# Shaping an antibody Fv against a Syntrophus lipoic acid-binding regulatory protein

A surface rich in charged and polar groups is awkward to bind, because each group that gives up water needs a suitable partner in return. This site on a lipoic acid-binding regulatory protein from Syntrophus poses that problem across an acidic helix, a polar loop and an adjoining strand, with a few hydrophobic side chains among them.

Target sequence: MNDRMFVHPLYAKPNVEYPCRWIYKVIGIDREQILLAIEEVMQQRPCEIRYSRSSAKGKYHSFSLEMTLHSDDQRLSIYEALMRHPAVRIVL

Starting Fv: VH: QVQLVQSGAEVKKPGASVKVSCKASGYTLRAYYINWVRQAPGQGLEWIGWIMAKKRKTKYNEKFKGRVTMTRDTSISTAYMELSRLRSDDTAVYYCATLSKLLENATYYWGQGTLVTVSS VL: DIQMTQSPSSLSASVGDRVTITCKASQNIGDELAWFQQKPGKAPKALIYSPDTLWSGVPSRFSGSGSGTDFTLTISSLQPEDFATYYCQQTLDYPRTFGQGTKLEIK

Predicted complex (target, then binder):
């Protein structure tokens, strides 16, 4: 049984029309390991990655991962792969 | 700006090996994939494989498995492709290529190509 | 392996013409298709991915479309610098495979 009972931000977004440009915020503690995580999930799929910022105390780092999505399944599959990666704490 | 510079042309005899280098500048190899693609004279493009520099992971086209080895030296930002037991139909221009995903210049970057000629 | 078949193998057109090149995959590849341009003696240059998104710096006269198995590259108003060979590539599965190429000659 998966955890679909939670109102997850991605599951709560109605009426996404595809194809669309989508931005994930990928947050973790180790800047280089977050980037590597994104590379492992995306492999060589085209996307644009931008460092966003660290938290005020420098503990957390955020990357923006921007890409064109073509379905809900793709959107959620990428989200779940990012969330499962040990270097990733939060995906928004 | 990403730039890939490859080693010079080589002439080899059948049965020999060749090792082509691909030096990257404008980014580090630690986070990126380097693909290798070849093109025989007058022919189309053929994917050989890739190496993920940070993890020493590789993926080879089964056609070349057992004859191809991809390595890297991150201290000099250089990837290598070695092809062994050369045959005349291995004559081709060999390219390295990488996708830069960081914003500003996100695109594929290609080396200039390395001609490898295999003849007796 | 996923086979990529391009049509036509070659064509001639005049400056200003609209040119369409097709690429057919041997199985459904969704949107995992890219287009490359190669001029004689040069490395390929990436044009399009996913299969309708232009890479930065690619002129807007280039466009791509399609999904599943049938894809097209269109040049809306052909320019002299567009003389080249064009390749499609599927990016869904390994080995990565290219179409055989389409040589575009300008009259």
């Amino acid at each position: 049984m998966n955890d679909r009972m939670f109102v997850h931000p991605l599951y709560a977004k109605p009426n996404v029309e595809y194809p669309c440009r989508w931005i994930y915020k990928v947050i973790g503690i180790d800047r280089e390991q977050i980037l590597l995580a994104i590379e492992e999930v995306m492999q060589q799929r085209p996307c644009e990655i931008r460092y966003s910022r660290s938290s005020a105390k420098g503990k957390y780092h955020s990357f923006s991962l921007e890409m064109t999505l073509h379905s809900d399944d793709q959107r959620l599959s990428i989200y779940e792969a990012l969330m499962r990666h040990p270097a990733v704490r939060i995906v928004l | 700006q990403v730039q890939l510079v490859q080693s010079g042309a080589e002439v080899k005899k059948p049965g020999a090996s060749v090792k082509v280098s691909c030096k990257a500048s404008g980014y580090t190899l630690r986070a990126y994939y380097i693909n290798w693609v070849r093109q025989a004279p007058g022919q189309g493009l053929e994917w050989i494989g890739w190496i993920m520099a940070k993890k020493r992971k590789t993926k080879y086209n089964e056609k070349f498995k057992g004859r191809v080895t991809m390595t890297r030296d991150t201290s000099i930002s250089t990837a290598y492709m070695e092809l062994s037991r050369l045959r005349s139909d291995d004559t081709a221009v060999y390219y390295c290529a990488t996708l830069s995903k960081l914003l500003e210049n996100a695109t594929y970057y290609w080396g200039q190509g390395t001609l490898v000629t295999v003849s007796s | 392996d996923i086979q990529m078949t391009q049509s036509p193998s070659s064509l001639s057109a005049s400056v200003g013409d609209r040119v369409t090149i097709t690429c057919k995959a041997s199985q459904n590849i969704g949107d995992e298709l890219a287009w490359f341009q190669q001029k004689p003696g040069k490395a390929p240059k990436a044009l399009i991915y996913s299969p309708d998104t232009l890479w930065s710096g690619v002129p807007s006269r280039f466009s791509g479309s399609g999904s599943g198995t049938d894809f097209t590259l269109t040049i809306s108003s052909l320019q002299p610098e567009d003389f080249a060979t064009y390749y499609c590539q599927q990016t869904l599965d390994y080995p990565r495979t290219f179409g055989q190429g389409t040589k575009l000659e300008i009259k």

All structures and binding effects described here are computed predictions, not measurements. Antibody residues are labelled HC (heavy chain) or LC (light chain) and numbered sequentially along each chain, without an antibody numbering scheme. Residues with no chain label belong to the target.

In the starting model, HC Arg30 and HC Lys54 form salt bridges with Glu32 on the helix, HC Lys101 with Glu39, and HC Lys55 with Glu40. HC Tyr33, HC Asn35 and HC Leu99 surround Gln44 in the loop, CDR-H3 pairs with the strand backbone at Ile49, and the light chain meets Arg45, Pro46 and His70.

Each variant is compared with the template, the best design so far. A variant that ranks higher becomes the template, and otherwise its edits are dropped.

## Around Gln44, Pro46 and His70

HC Asn35 to Ser with LC Tyr49 to Phe ranks lower than the starting template. HC Asn35 hydrogen-bonds to Gln44, and the framework residue LC Tyr49 lies against Pro46. The variant cannot be placed reliably on the target, so its contacts are unknown. Serine may be too short to reach Gln44, though the lost tyrosine hydroxyl could also matter.

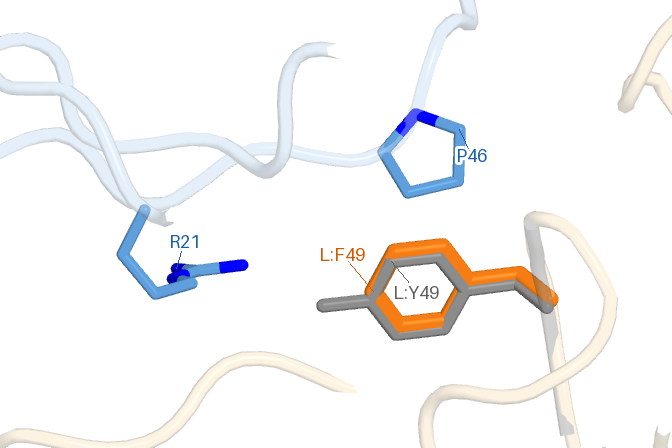
LC Tyr49 to Phe near Arg21 and Pro46, with the variant laid onto the earlier pose, the old side chain gray, the new one orange and target residues blue. These views use one predicted model apiece and draw its polar contacts as dashes; a bond that most other predictions lack is treated as absent in the text.

HC Ala106 to Pro with LC Asp31 to Ser ranks higher and becomes the template. In CDR-H3, the proline rests against Glu48, which alanine only grazes, and it may also stiffen the loop. LC Ser31 stays against His70 without the aspartate's hydrogen bond. Elsewhere, HC Tyr32 gains contact with Leu36 and HC Tyr33 hydrogen-bonds to the Glu39 backbone, while HC Tyr33 and HC Lys101 let go of Gln43. Either edit could be behind the gain.

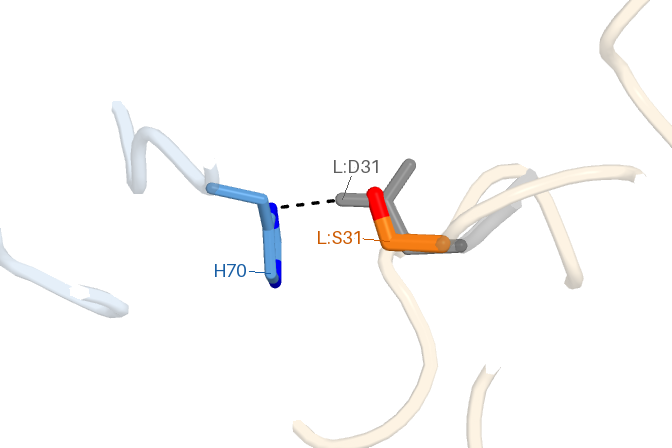
LC Asp31 to Ser beside His70.

## The CDR-H1 face and its flanks

HC Tyr32 to Ala with LC Tyr49 to Ile ranks far lower. The template's rings cover Leu36 and Glu39 (HC Tyr32) and Pro46 (LC Tyr49). No dependable binding geometry emerges, plausibly because neither a methyl group nor a branched chain replaces a broad, flat ring.

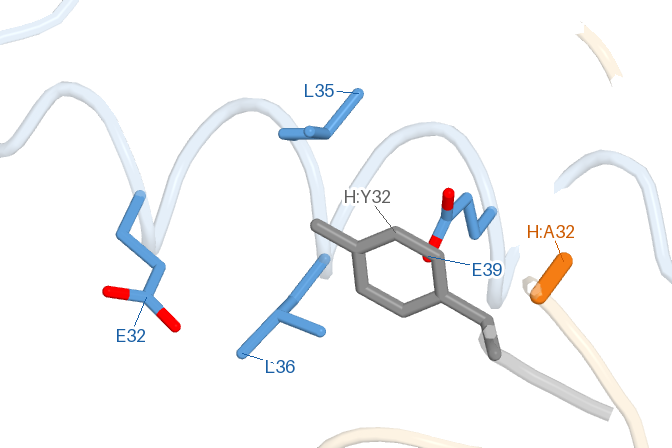
HC Tyr32 to Ala facing Glu32, Leu35, Leu36 and Glu39.

With HC Asn105 to Pro, the rank is essentially unchanged, and the template stays. Neither residue makes a lasting contact with the target, and this part of CDR-H3 appears to accept proline without benefiting from it.

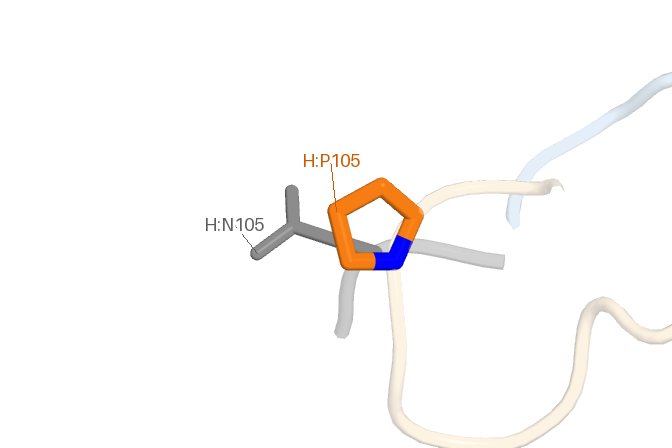
HC Asn105 to Pro, with no target residue close enough to draw.

Changing HC Tyr32 to Trp and LC Thr53 to Phe gives a variant that ranks lower. The first edit enlarges the ring over Leu36 and Glu39, and the second adds a ring where threonine just brushes Thr68. The resulting placement is uncertain, so crowding at either spot is only a possible explanation.

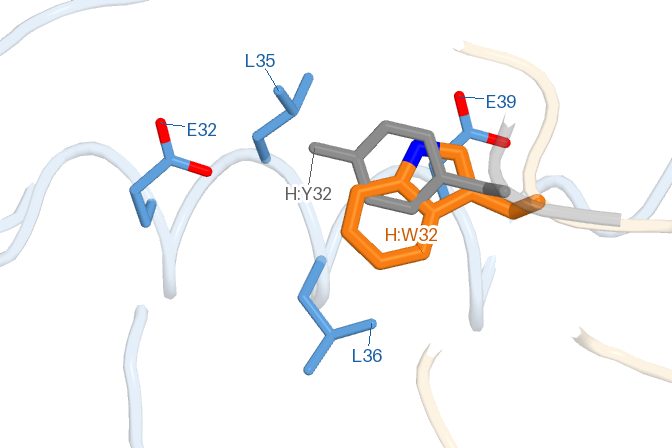
HC Tyr32 to Trp facing Glu32, Leu35, Leu36 and Glu39.

HC Tyr33 to Met together with HC Leu103 to Met ranks far lower. HC Tyr33 lies against Glu39 and Gln44 and hydrogen-bonds to the Glu39 backbone, whereas HC Leu103 only skims Ile49 and Arg50. The new complex is too uncertain to inspect. Methionine has neither ring nor hydroxyl, which makes the tyrosine edit the likelier cause.

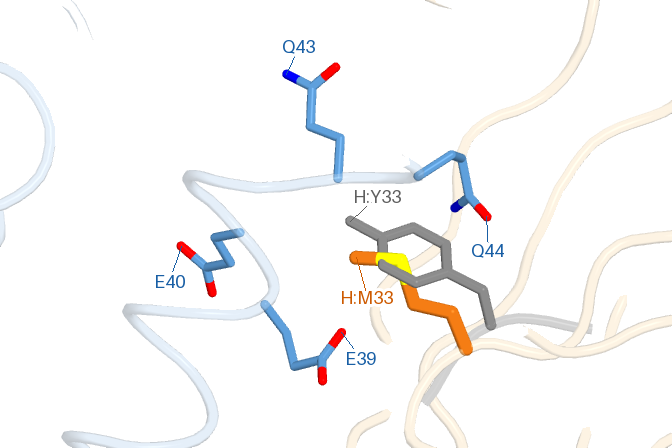
HC Tyr33 to Met near Glu39, Glu40, Gln43 and Gln44.

The variant with HC Tyr32 to His and HC Pro106 to Arg ranks far lower. It alters the contacts with Leu36, Glu39 and Glu48 at once and yields no trustworthy complex. Histidine is a smaller, more polar cover for leucine. Arginine could in principle pair with Glu48, but it gives up proline's compact shape and backbone restraint.

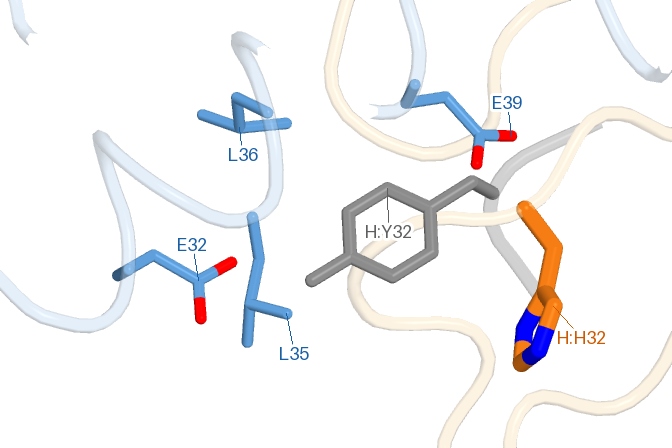
HC Tyr32 to His near Leu35, Leu36 and Glu39, with the variant laid onto the earlier pose.

Pairing HC Tyr33 to Asn with LC Tyr49 to Arg ranks far lower, with no reliable docking. Asparagine can donate a hydrogen bond but probably cannot span Glu39 and Gln44 as tyrosine does. Arginine replaces the ring on Pro46 with a flexible cation near Arg21, which may add repulsion.

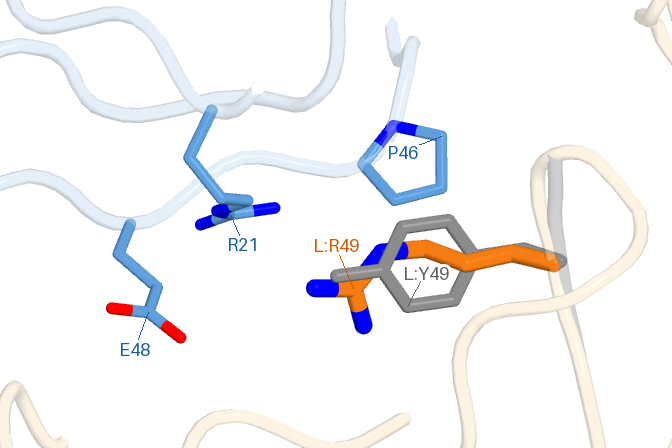
LC Tyr49 to Arg near Arg21, Pro46 and Glu48, with the variant laid onto the earlier pose.

## The strand around Glu48

HC Lys101 to Asn ranks higher and is carried forward. Lysine forms a salt bridge with Glu39 and leans on Ile49. Asparagine gives up that bridge but hydrogen-bonds to the backbone of Arg45 and Cys47, sits against Cys47 and Ile49, and pairs main chain to main chain with Ile49. Since this edit stands alone, the gain is its own. A short amide matched to backbone groups seems to be worth more here than a flexible ion pair.

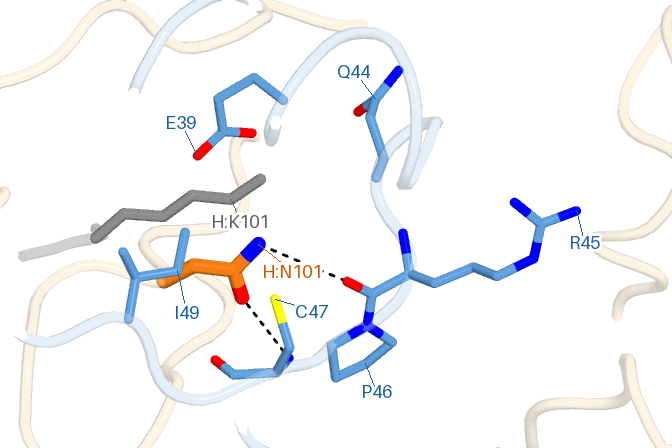
HC Lys101 to Asn among Glu39, Arg45, Cys47 and Ile49.

HC Ala31 to Leu with LC Thr53 to Arg ranks higher, and both edits enter the template. HC position 31 has no persistent target contact before or after. Where threonine hardly reaches Thr68, LC Arg53 forms a salt bridge with Glu48 and lies against Arg21, despite their like charges. HC Leu99 gains a backbone hydrogen bond to Gln44 and LC Ser31 shifts from His70 to Thr68, while HC Lys54 and HC Lys57 lose salt bridges to Glu32 and Glu40, respectively. The contacts point to the arginine, although no variant tests it alone.

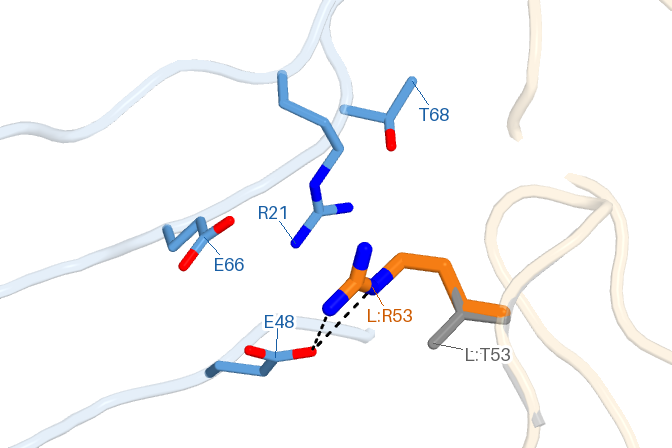
LC Thr53 to Arg near Arg21, Glu48, Glu66 and Thr68, with the old binder laid onto the new pose.

## The loop from Gln43 to Pro46

HC Tyr108 to Lys with LC Glu32 to Pro ranks far lower. HC Tyr108 is only marginally in touch with Gln44, but LC Glu32 lies against Arg45 and hydrogen-bonds to Gln74. The variant finds no convincing position. Proline cannot supply that side-chain bond and may distort CDR-L1, while lysine could disturb the base of CDR-H3.

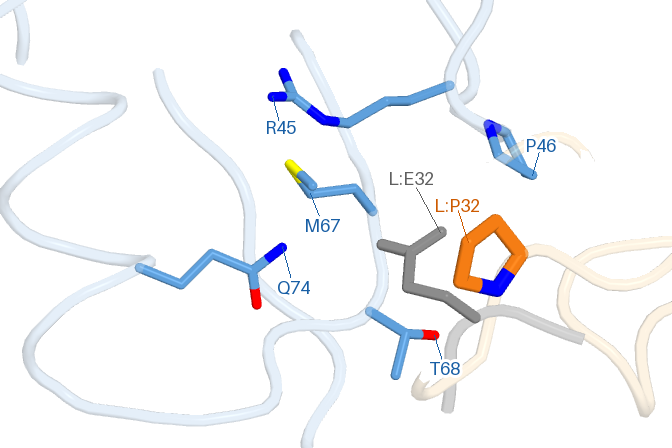
LC Glu32 to Pro near Arg45, Pro46 and Gln74.

HC Leu99 to Met with HC Leu103 to Gln also ranks far lower. Methionine still touches Gln44 and Pro46 and adds Arg45, but leucine's backbone hydrogen bond to Gln44 is gone. HC position 103 stays at the fringe of Ile49. HC Tyr32 leaves Leu36, and LC Ser31 trades Thr68 for a hydrogen bond to His70. Branched leucine may seat the loop better, though these shifts hardly explain so large a drop.

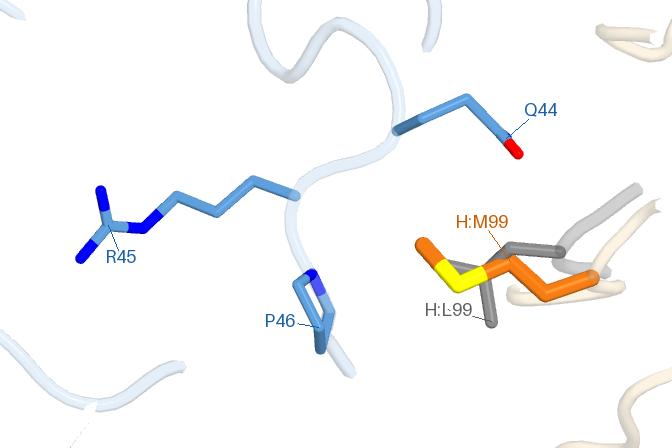
HC Leu99 to Met against Gln44, Arg45 and Pro46.

The combination of HC Asn35 to Tyr and HC Thr98 to Ser ranks far lower. Both positions face Gln44, the asparagine through a hydrogen bond and the threonine only glancingly. With no credible complex to examine, a reasonable guess is that tyrosine crowds the glutamine. The earlier serine variant also lacks HC Asn35, so that amide's particular reach may matter.

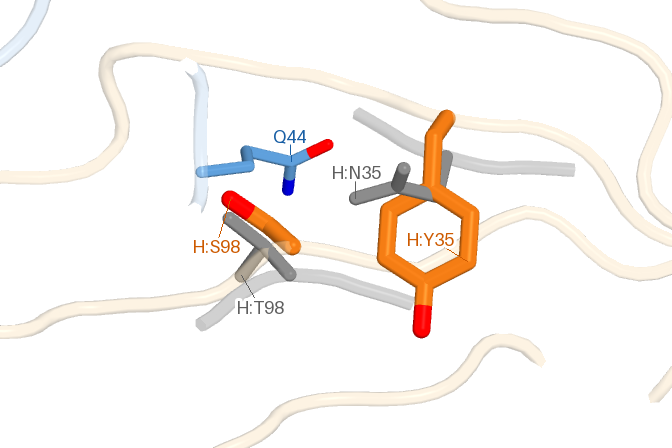
HC Asn35 to Tyr and HC Thr98 to Ser around Gln44.

LC Trp55 to Gln with LC Leu92 to Lys ranks higher and takes over as the template. Tryptophan's contact with Pro46 and leucine's faint one with His70 both disappear, and neither new residue holds on to the target. Meanwhile, HC Pro106 settles against Pro46 and Glu48, and HC Asn101 recovers its hydrogen bond to the Arg45 backbone. Removing the bulky indole may let CDR-H3 fit more closely, but the edits cannot be separated.

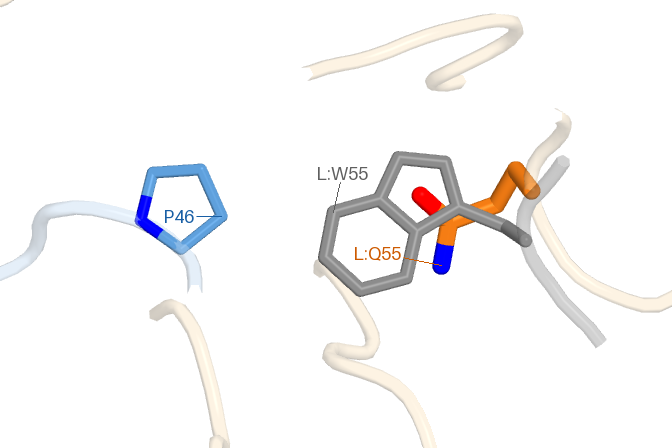
LC Trp55 to Gln beside Pro46.

## The helix end at Glu39 and Glu40

HC Tyr33 to Phe with LC Tyr49 to Phe ranks lower. Both rings keep their contacts, and HC Phe33 also touches Gln43. The hydroxyl bonds are lost: HC Tyr33 to the Glu39 backbone, and LC Tyr49 to Glu48, a bond present in this template. LC Glu32 also slips off His70. The result suggests that at least one hydroxyl contributes beyond its ring.

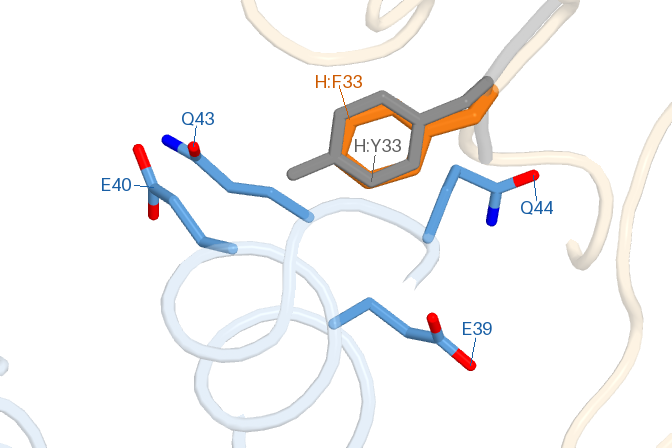
HC Tyr33 to Phe near Glu39, Glu40, Gln43 and Gln44.

HC Tyr33 to Val with LC Arg96 to Leu ranks far lower. Valine still meets Gln44 but no longer reaches Glu39, and leucine forfeits the arginine's hydrogen bond to the Gln43 backbone. LC Glu32 loses its bond to Gln74 as well. New contacts of HC Lys54 with Leu36 and LC Glu32 with Arg45 apparently do not make up for the unpartnered polar groups.

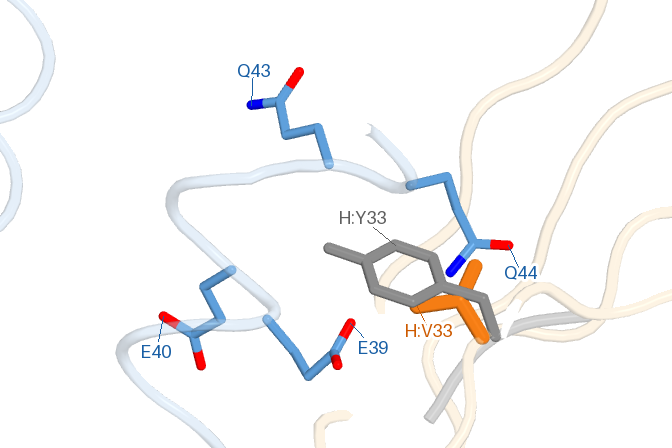
HC Tyr33 to Val near Glu39, Glu40, Gln43 and Gln44.

HC Lys55 to Arg ranks level with the template and is not kept. Both side chains lie along Leu36 and form a salt bridge with Glu40, and HC Lys54 picks up a contact with Leu36. Either long cation seems to serve.

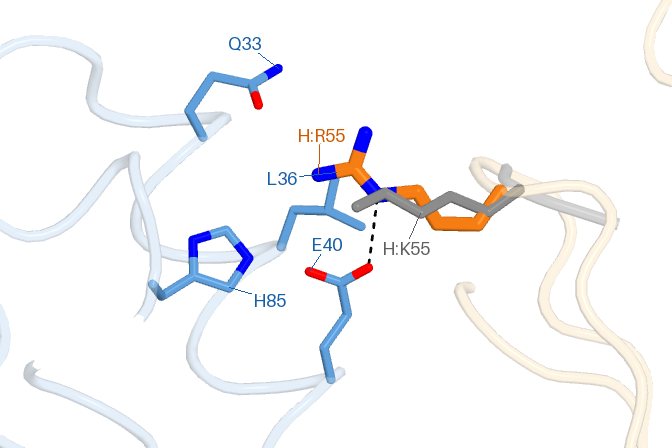
HC Lys55 to Arg beside Leu36 and Glu40.

## The whole interface

The best design is the template that emerges from LC Trp55 to Gln and LC Leu92 to Lys. It also carries HC Ala31 to Leu, HC Lys101 to Asn, HC Ala106 to Pro, LC Asp31 to Ser and LC Thr53 to Arg. It ranks far higher than the start, and its interface is predicted with confidence.

Final Fv: VH: QVQLVQSGAEVKKPGASVKVSCKASGYTLRLYYINWVRQAPGQGLEWIGWIMAKKRKTKYNEKFKGRVTMTRDTSISTAYMELSRLRSDDTAVYYCATLSNLLENPTYYWGQGTLVTVSS VL: DIQMTQSPSSLSASVGDRVTITCKASQNIGSELAWFQQKPGKAPKALIYSPDRLQSGVPSRFSGSGSGTDFTLTISSLQPEDFATYYCQQTKDYPRTFGQGTKLEIK

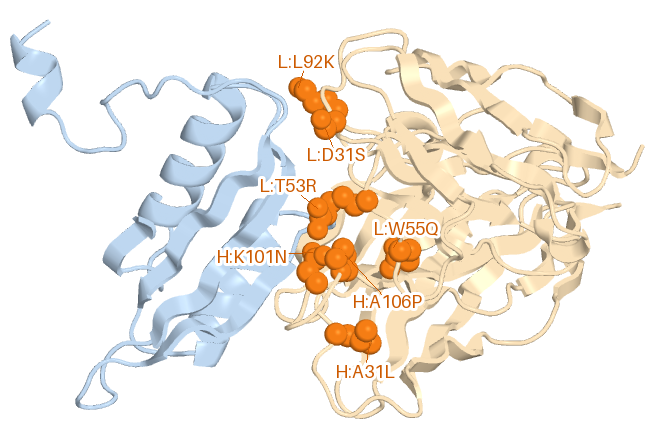
The final complex, with the target pale blue, the binder pale orange and side chains that differ from the start as orange spheres.

Along the helix, the predictions favor tyrosines at HC positions 32 and 33, the first covering Leu36 and the second bonding to the Glu39 backbone. HC Met52 and HC Leu102 add hydrophobic contact with Leu36 and Leu35, respectively. HC Arg30 pairs with Glu32, and either lysine or arginine at HC position 55 pairs with Glu40.

At the loop and strand, they favor closely fitted polar partners: HC Asn35 and the HC Leu99 backbone for Gln44, LC Arg96 for the Gln43 backbone, and HC Asn101 for the Arg45 and Cys47 backbone. Pro46 and Glu48 suit the rings of HC Pro106 and LC Tyr49, with LC Arg53 supplying a countercharge. Nearby, LC Glu32 bonds to Gln74.

Most edits come in pairs, so only the asparagine at HC position 101 has an isolated predicted benefit. Within that limit, the predictions argue against replacing the interface tyrosines, resizing the residues around Gln44, removing side chains that bond to the target's backbone, and assuming that every salt bridge or large hydrophobic contact is worth keeping.